Computed trials of an antibody Fv against a DUF1318 domain-containing protein

The target is a DUF1318 domain-containing protein from Gammaproteobacteria, possibly one domain of it, with the sequence: MKKFLVSTFIALLTLSSVTISTASHAQQMTLQQAMDQLQQAKANGWVGEQPNGYLGVVEQTATAQQIAERINEARRQEYTRIAEENDIAVADVELLAGKRAIERSASGHFIKVDGQWRKKP
The starting design is an antibody Fv with a heavy chain (HC) and a light chain (LC), each numbered sequentially from its first residue: VH: EVQLQQSGAELVRPGSSVKISCKGSGYDFTSYRTNWVKQRPGQGLEWIGQIKPEKGETNYNGKFKGKATLTADKSSSTAYMQLSSLTSEDSAVYFCASDNKETSHAMQFWGQGTSVTVSS VL: DIVLTQSPASLTVSLGQRATISCRASESVELLGITFMHWYQQKPGQPPKLLIYRASILESGIPARFSGSGSRTDFTLTINPVEADDVATYYCQQSKNKPFTFGGGTKLEIK

In silico complex, binder last:
């Protein structure tokens, strides 16, 4: 930190605390970071779309798991909101979204068909 | 064994009121909506309205606003419909029927019907 | 209000034949790819009984000779083969918009 004098009051409030908080945020992927990486993760075959409306992990890496987890958390919230607004079951929204996500998948990206991962033609 | 048990037949005079009950059993009363449906002799089916027993929220067919009042008692799993200012046009069989989101609000369970006869 | 028009108003068939009942909605009863059209059977002195929900899904305990098809505004109930127990009036009903509405009914008879 070049601004030690300005950071003196922040550093007095525990620079380790600020550093720990910053490190904690840096250790977990944000939703925006997952969204920014999603197309590359699909192109690399790390994740794919499923009929249930959620991303699945095709290749087990920590990065693939974090991308899928963050996107799926956001998707679940959105599906729940849509279901409540339209007075329908969440499962119906999930199945509709899954069908659309598979239809919109690029050629060569993984999709789950009959319980098995395959590349979309 | 799901059952909707309605109160018995009513013979009433014009201008009076009647209150019909519908007791549900064998299902989670608060997770279903209770609908009321009118059928005049030899006629089709007409939706009156529904009540969501969780918060007592109601929706009415505009034709029945001011005629029908829907209430529910969660503790007894019973829905009620009051018909006011009765005329001969109100002579019909009235059904209660339950729906939920899982069947896109199809009326899955039906009461046996309550006959209301308005005569002078 | 969504108006449902059933045809025919009455239908007479022989045992073992196919019966087809039509229901037309004045506007789409579809929302987010989900169909809010249902079919009921009503015998004299009895309440209506759910046969089919979401246009095509058979209710538990209903015989497989009942089936439904259609989308958006045009729907069909099919009974094949027709049996003596099928003598009843059949109603379509939509639950997409309030007020919920019913078709005028189709009376099925056996000759």
């Amino acid at each position: 930190m070049k601004k030690f004098l300005v950071s003196t009051f922040i550093a007095l409030l525990t620079l380790s605390s600020v550093t720990i908080s910053t490190a904690s945020h840096a250790q977990q992927m944000t939703l925006q970071q997952a969204m920014d990486q999603l197309q590359q993760a699909k192109a690399n075959g790390w994740v794919g779309e499923q009929p249930n409306g959620y991303l699945g992990v095709v290749e087990q890496t920590a990065t693939a798991q974090q991308i899928a987890e963050r996107i799926n958390e956001a998707r679940r919230q959105e599906y729940t909101r849509i279901a409540e607004e339209n007075d329908i079951a969440v499962a119906d929204v999930e199945l509709l979204a899954g069908k659309r996500a598979i239809e919109r998948s690029a050629s060569g990206h993984f999709i789950k068909v009959d319980g098995q991962w395959r590349k979309k033609p | 064994e799901v059952q909707l048990q309605q109160s018995g037949a009513e013979l009433v005079r014009p201008g009076s009121s009647v209150k019909i009950s519908c007791k549900g059993s064998g299902y989670d009363f608060t997770s279903y909506r209770t609908n009321w449906v009118k059928q005049r002799p030899g006629q089709g089916l007409e939706w009156i309205g529904q009540i969501k027993p969780e918060k007592g929220e109601t929706n009415y067919n505009g034709k029945f606003k001011g005629k029908a009042t829907l209430t529910a008692d969660k503790s007894s799993s019973t829905a009620y419909m009051q018909l006011s200012s009765l005329t001969s046009e109100d002579s019909a069989v009235y059904f209660c029927a339950s729906d939920n989101k899982e069947t896109s609000h199809a009326m899955q369970f039906w009461g046996q019907g309550t006959s209301v006869t308005v005569s002078s | 209000d969504i108006v449902l028009t059933q045809s025919p108003a009455s239908l007479t068939v022989s045992l073992g034949q196919r019966a087809t009942i039509s229901c037309r909605a004045s506007e789409s009863v579809e929302l987010l790819g989900i169909t809010f059209m249902h079919w009921y059977q009503q015998k004299p002195g009895q309440p209506p009984k759910l046969l089919i929900y979401r246009a095509s899904i058979l209710e538990s305990g209903i015989p497989a000779r009942f089936s439904g098809s259609g989308s958006r505004t045009d729907f069909t109930l099919t009974i094949n083969p027709v049996e003596a127990d099928d003598v009843a009036t059949y109603y379509c009903q939509q639950s997409k918009n309030k007020p919920f509405t019913f078709g005028g009914g189709t009376k099925l008879e056996i000759k």
Every structure and every binding outcome described here is computed by a model; none is measured.

1. Trial 1 combines three edits: HC K101→V and HC E102→S in CDR-H3, and LC R54→Y in CDR-L2. In the starting design, K101 lies against D87, I88 and A89 in a loop of the target and forms a salt bridge with D87. E102 only grazes A89, while R54 forms a salt bridge with the target's D92. The set is predicted to weaken binding severely, so the working design remains the starting one. The model finds no reliable placement for the edited binder. A likely reason is that two of the edits remove a positive charge facing an aspartate, though the trial can't separate the three.

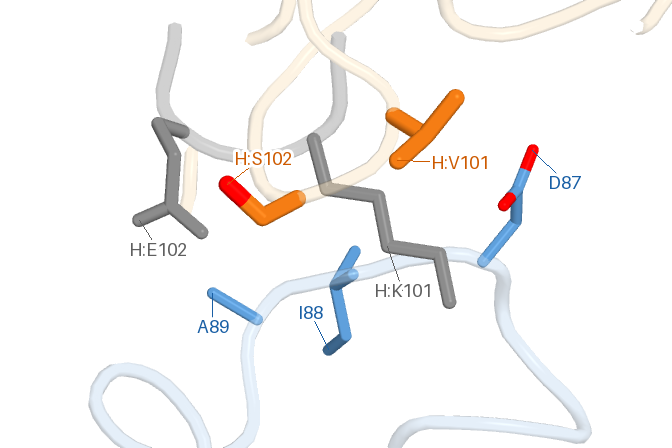
HC K101→V and E102→S near target residues D87, I88 and A89, with the old side chains in gray, the new ones in orange and the target in blue; the variant is laid onto the earlier design's pose. The close-ups each come from a single predicted structure, whose polar contacts are dashed; the text goes by what most predictions agree on, which may be fewer bonds.

2. Trial 2 makes two edits in CDR-L1: LC L31→I and LC I34→G. L31 rests against the target's N86, and I34 against its D92. The pair underperforms the working design by a wide margin in silico and is not carried forward. No dependable pose emerges, so the new contacts can't be read. L31→I is a modest change of shape, whereas I34→G removes a whole side chain, which may leave the area beside D92 poorly filled. The two edits are not tested apart.

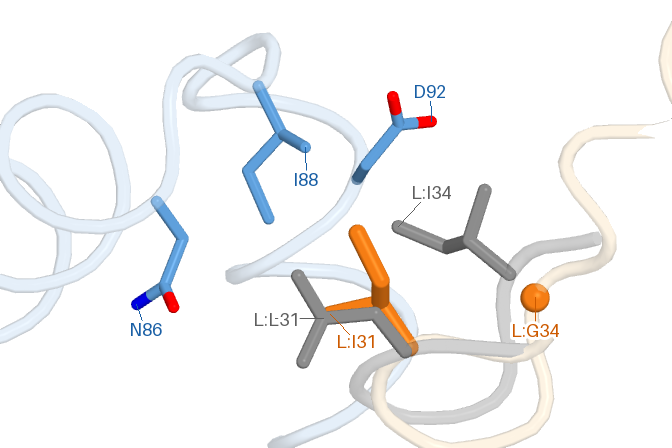
LC L31→I and I34→G beside target residues N86, I88 and D92, with the variant laid onto the earlier design's pose.

3. Trial 3 returns to CDR-L1 with LC L31→R and LC G33→S. As before, L31 sits against N86; G33 has no lasting contact with the target. This pair outperforms the working design in silico, and both edits are carried forward. R31 now hydrogen-bonds to the backbone of N86, and S33 grazes L96. Elsewhere, HC H105 in CDR-H3 adds packing against D87. Arginine is polar where leucine is not, which plausibly suits the polar surroundings of N86, but the share owed to S33 is unknown.

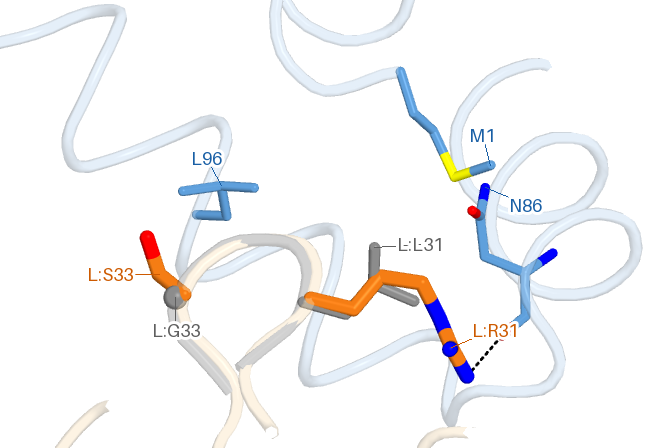
LC L31→R and G33→S near target residues M1, N86 and L96, with the old binder laid onto the new pose.

4. Trial 4 applies HC K101→T, LC L32→F and LC R54→Y to the updated working design. K101 covers D87, I88 and A89; L32, in CDR-L1, nestles against N86 and L96; R54 pairs with D92 through a salt bridge. Together the edits are predicted to weaken binding greatly, and the working design stands. The model again offers no trustworthy arrangement. Loss of the positive charges at HC 101 and LC 54 is a reasonable suspect, but the larger, aromatic F32 can't be excluded.

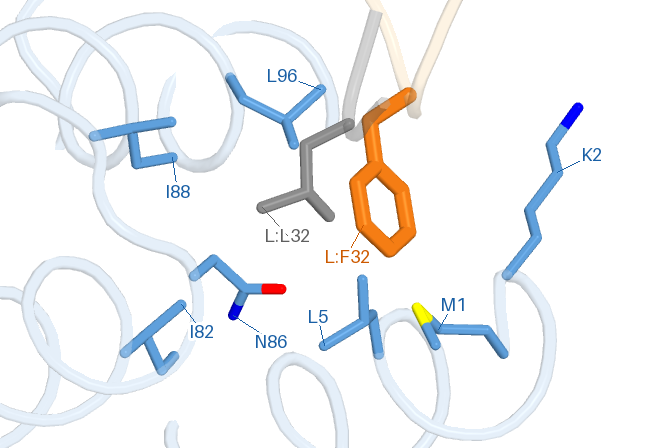
LC L32→F among target residues M1, K2, L5, I82, N86, I88 and L96, with the variant laid onto the earlier design's pose.

5. Trial 5 places tyrosine at two heavy-chain positions, HC R33→Y in CDR-H1 and HC H105→Y in CDR-H3. Both old residues address D87: R33 by a salt bridge, H105 by packing and by hydrogen bonds to the residue and to its backbone. Binding is predicted to weaken, so neither edit is kept. Y33 makes no stable contact with the target. Y105 keeps its packing and one hydrogen bond to D87 but loses the bond to the backbone. The missing salt bridge probably matters, since tyrosine carries no positive charge to replace that of R33.

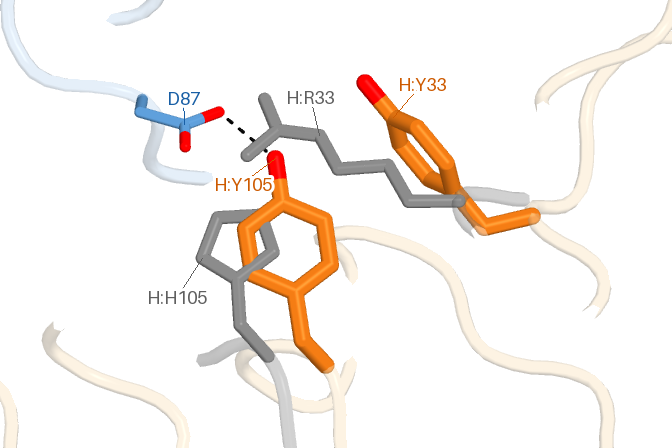
HC R33→Y and H105→Y around target residue D87.

6. Trial 6 joins HC H105→R with LC L32→I and LC I34→F. H105 packs on D87 and hydrogen-bonds both to it and to its backbone. L32 touches N86 and L96, and I34 touches I88 and D92. Compared with the working design, the triple variant does much worse in silico and is dropped. With no credible pose to examine, its contacts explain nothing, and three simultaneous edits leave the cause open.

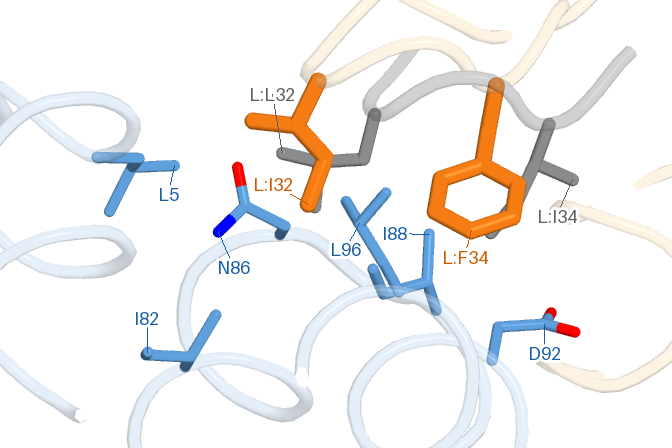
LC L32→I and I34→F near target residues L5, I82, N86, I88, D92 and L96.

7. Trial 7 changes four residues: HC K101→R, HC E102→L, LC L32→Y and LC F36→R. K101 lies over D87, I88 and A89, while E102 skims A89. L32 meets N86 and L96, and F36, in CDR-L1, meets I88. A large loss of binding is predicted, leaving the working design unchanged. The model can't place the variant with confidence. F36→R puts a charged side chain where an aromatic one met the hydrophobic I88, a plausible source of trouble, but nothing here isolates it.

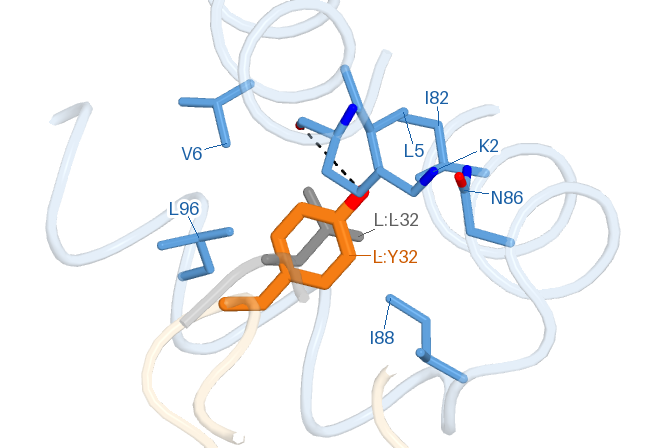
LC L32→Y near target residues K2, L5, V6, I82, N86, I88 and L96.

8. Trial 8 pairs LC L32→I with LC I34→P. In the working design, L32 is in contact with N86 and L96, and I34 with I88 and D92. The pair is predicted to weaken binding and is set aside. I32 still touches N86 but now reaches I88 instead of L96, while P34 keeps both of its predecessor's contacts. LC S33 even gains a hydrogen bond to the backbone of D92. These contacts don't account for the decline.

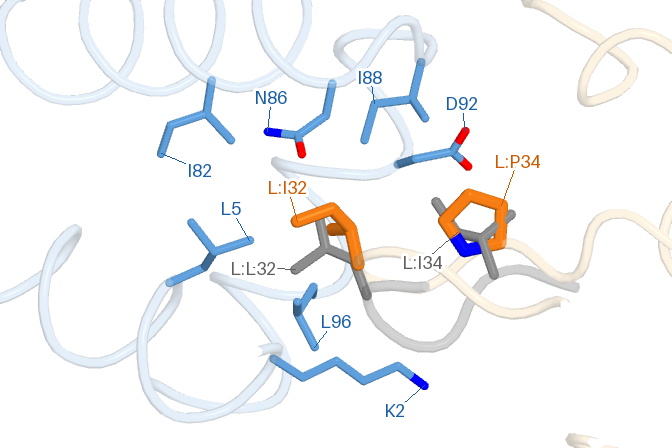
LC L32→I and I34→P near target residues K2, L5, I82, N86, I88, D92 and L96.

9. Trial 9 introduces HC R33→N, HC K101→N and LC L32→I. R33 holds a salt bridge to D87, K101 spans D87, I88 and A89, and L32 borders N86 and L96. The variant underperforms the working design in silico, and all three edits are discarded. N33 has no steady contact, and N101 retains I88 and A89 but not D87. I32 touches N86 and I88. Asparagine is neutral, so the loss of two positive charges near D87 is the likeliest reason, with some uncertainty left by L32→I.

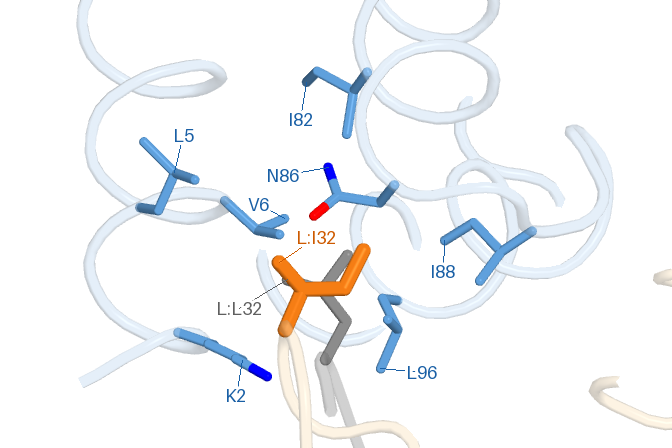
LC L32→I near target residues K2, L5, V6, I82, N86, I88 and L96.

10. Trial 10 alters four positions: HC R33→P, HC K101→R, LC L32→P and LC I34→V. The old residues are R33, in a salt bridge with D87; K101, against D87, I88 and A89; L32, against N86 and L96; and I34, against I88 and D92. Predicted binding falls far below that of the working design, which is retained. No pose is reliable enough to interpret. Proline at HC 33 can't supply the charge that pairs with D87, which may contribute, but the other edits remain entangled with it.

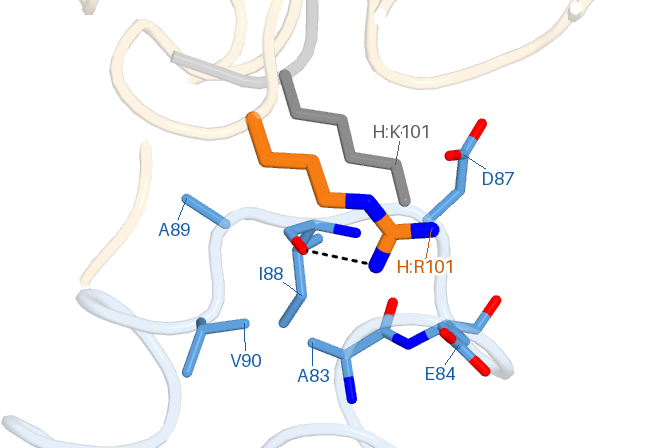
HC K101→R near target residues A83, E84, D87, I88, A89 and V90.

11. Trial 11 consists of HC R33→N and LC I34→F. R33 makes its salt bridge with D87, and I34 sits against I88 and D92. The pair is predicted to weaken binding drastically, so the working design is untouched. N33 finds no lasting partner on the target. F34, by contrast, keeps I88 and D92 and adds L96. The extra packing evidently doesn't rescue the variant; the lost charge pairing at D87 is a probable factor, though the size of the drop is not fully explained.

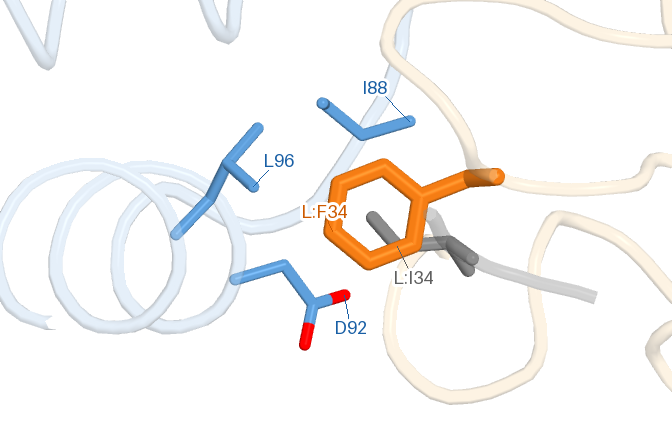
LC I34→F near target residues I88, D92 and L96.

12. Trial 12 edits three light-chain residues: LC S33→M, LC I34→Y and LC R54→Y. S33 brushes L96, I34 contacts I88 and D92, and R54 is in a salt bridge with D92. The combination trails the working design badly in silico and goes no further. The model gives no firm placement. Tyrosine at LC 54 lacks the positive charge that pairs with D92, a likely contributor among three changes that can't be told apart.

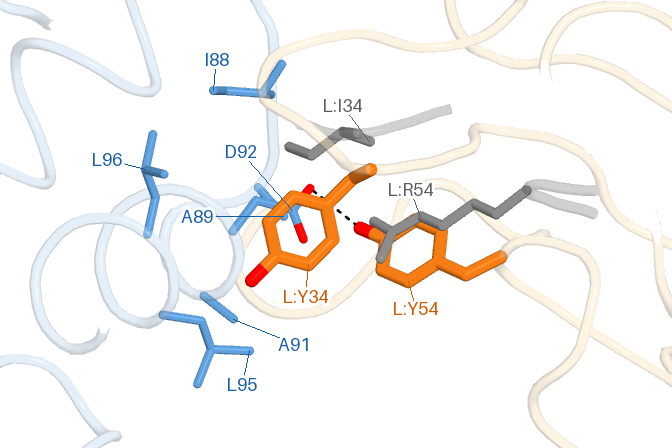
LC I34→Y and R54→Y near target residues I88, A89, A91, D92, L95 and L96.

13. Trial 13 brings together HC R33→K, HC E102→Q, LC L32→I and LC S33→R. R33 bridges to D87, E102 and S33 merely graze A89 and L96 respectively, and L32 packs against N86 and L96. Binding is predicted to weaken, and the working design is kept. K33 preserves the salt bridge and Q102 the slight touch on A89. I32 meets N86 and I88, and LC I34 gains contact with L96. However, R33 on the light chain comes close to the target's R100, and repulsion between these like charges may explain part of the loss.

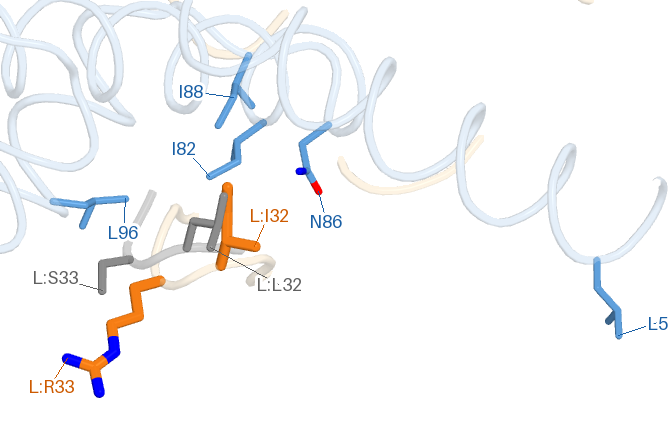
LC L32→I and S33→R near target residues L5, I82, N86, I88 and L96.

14. Trial 14 tests HC D99→S in CDR-H3 with LC I34→V and LC F36→M in CDR-L1. D99 has no steady contact; I34 lies against I88 and D92, and F36 against I88. The set is predicted to strengthen binding, and all three edits enter the working design. S99 still touches nothing consistently, V34 keeps only D92, and M36 grazes D87 and I88. Around them, HC K101 forms a salt bridge with D87 and LC L32 reaches I88, while H105 loses its packing on D87 and LC R31 its hydrogen bond to N86. The charge pairing at D87 may outweigh the losses, but no single edit can claim the gain.

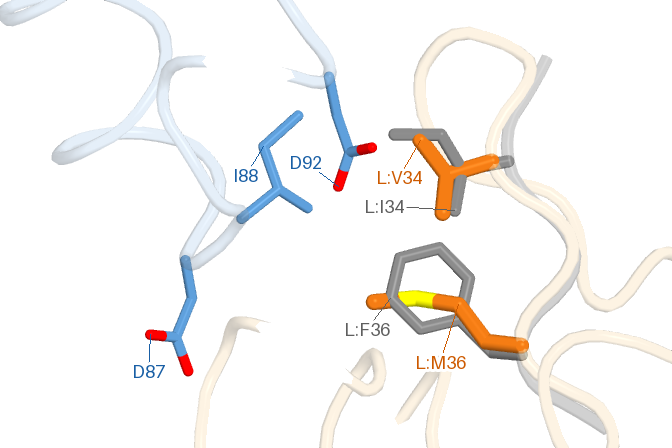
LC I34→V and F36→M near target residues D87, I88 and D92.

15. Trial 15 modifies the new working design with HC S104→R, HC H105→Y, LC L32→I and LC R54→L. S104, in CDR-H3, just reaches D92, and H105 hydrogen-bonds to D87 and its backbone. L32 contacts N86 and I88, and R54 forms its salt bridge with D92. The outcome is a large predicted loss of binding, and none of the four is adopted. No pose can be trusted. Leucine at LC 54 can't form a salt bridge with D92, which is one probable cause among several.

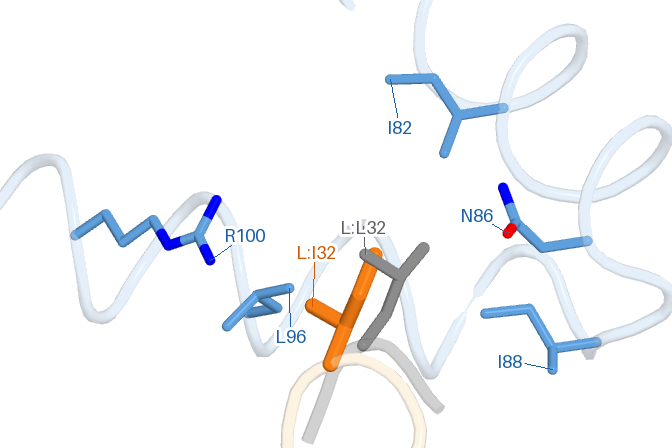
LC L32→I near target residues I82, N86, I88, L96 and R100, with the variant laid onto the earlier design's pose.

16. Trial 16 comprises HC K101→R, LC R54→K, LC E59→Q in CDR-L2 and LC N97→D in CDR-L3. K101 packs on D87, I88 and A89 and forms a salt bridge with D87; R54 does the same charge pairing with D92. E59 and N97 have no steady contact. This variant outperforms the working design in silico, and all four edits are carried forward. R101 and K54 reproduce the contacts of the residues they replace, and Q59 and D97 remain without any. Positive charge is conserved at both contacting positions, but the contacts don't show where the improvement comes from.

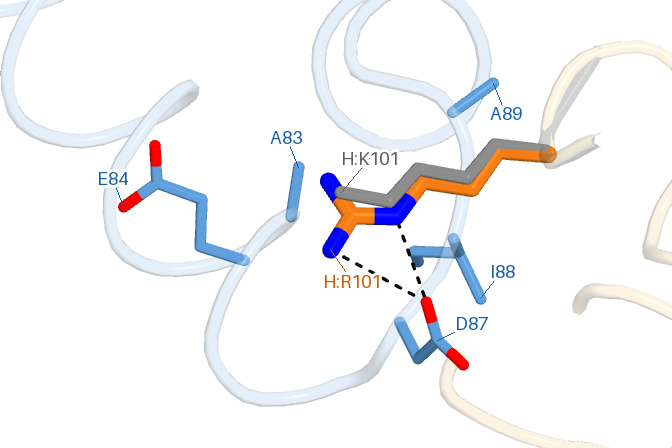
HC K101→R near target residues A83, E84, D87, I88 and A89, with the old binder laid onto the new pose.

17. Trial 17 combines HC R33→K with LC M37→L in CDR-L1. R33 is in a salt bridge with D87, and M37 has no steady contact with the target. The pair is predicted to weaken binding, so the working design is unchanged. K33 maintains the salt bridge and L37 still touches nothing lasting, but LC R31 no longer packs on N86. That loss may contribute; the contacts don't reveal which edit causes it.

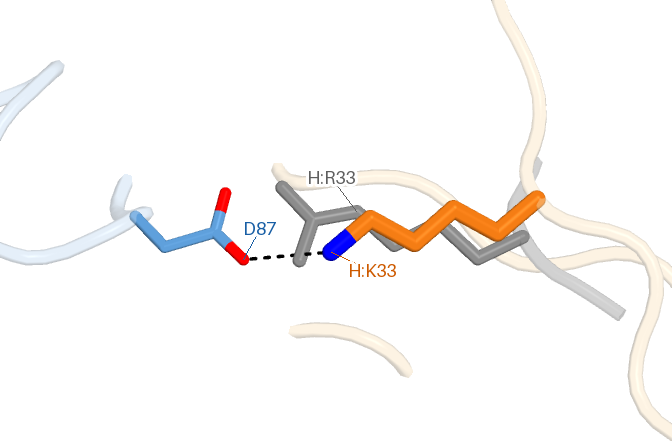
HC R33→K near target residue D87.

The best design overall is the one from trial 16, which is predicted to bind far better than the starting design, through an interface modelled with moderate confidence. It carries HC D99→S and K101→R, and LC L31→R, G33→S, I34→V, F36→M, R54→K, E59→Q and N97→D: VH: EVQLQQSGAELVRPGSSVKISCKGSGYDFTSYRTNWVKQRPGQGLEWIGQIKPEKGETNYNGKFKGKATLTADKSSSTAYMQLSSLTSEDSAVYFCASSNRETSHAMQFWGQGTSVTVSS VL: DIVLTQSPASLTVSLGQRATISCRASESVERLSVTMMHWYQQKPGQPPKLLIYKASILQSGIPARFSGSGSRTDFTLTINPVEADDVATYYCQQSKDKPFTFGGGTKLEIK

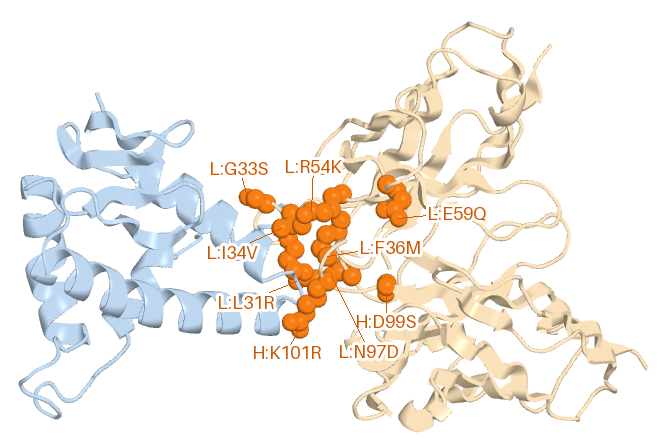
The whole final complex, with the target in pale blue, the binder in pale orange and the side chains that differ from the start as orange spheres.

What the predictions favor on this target is positive charge placed against its two aspartates, with modest hydrophobic side chains between. At D87, HC 33 and HC 101 carry the charge. Arginine is retained at HC 33; lysine keeps the salt bridge there, yet both sets containing it are weaker. At HC 101, lysine and arginine each appear in strong designs, whereas valine, threonine and asparagine appear only in weaker ones. HC H105 adds hydrogen bonds to D87, and no set replacing it with tyrosine or arginine improves. At D92, LC 54 needs a positive charge: lysine serves as well as arginine, while tyrosine and leucine occur only in large losses.

Along CDR-L1, arginine at LC 31 is favored beside N86, and leucine at LC 32 survives every attempted replacement. Valine at LC 34 and methionine at LC 36 belong to an improved set, although valine also occurs in a poor one. Glycine, proline, phenylalanine and tyrosine at LC 34, and arginine at LC 36, are best avoided on present evidence, as is arginine at LC 33, near the target's R100. Since every trial changes several residues at once, these preferences describe combinations more firmly than single edits.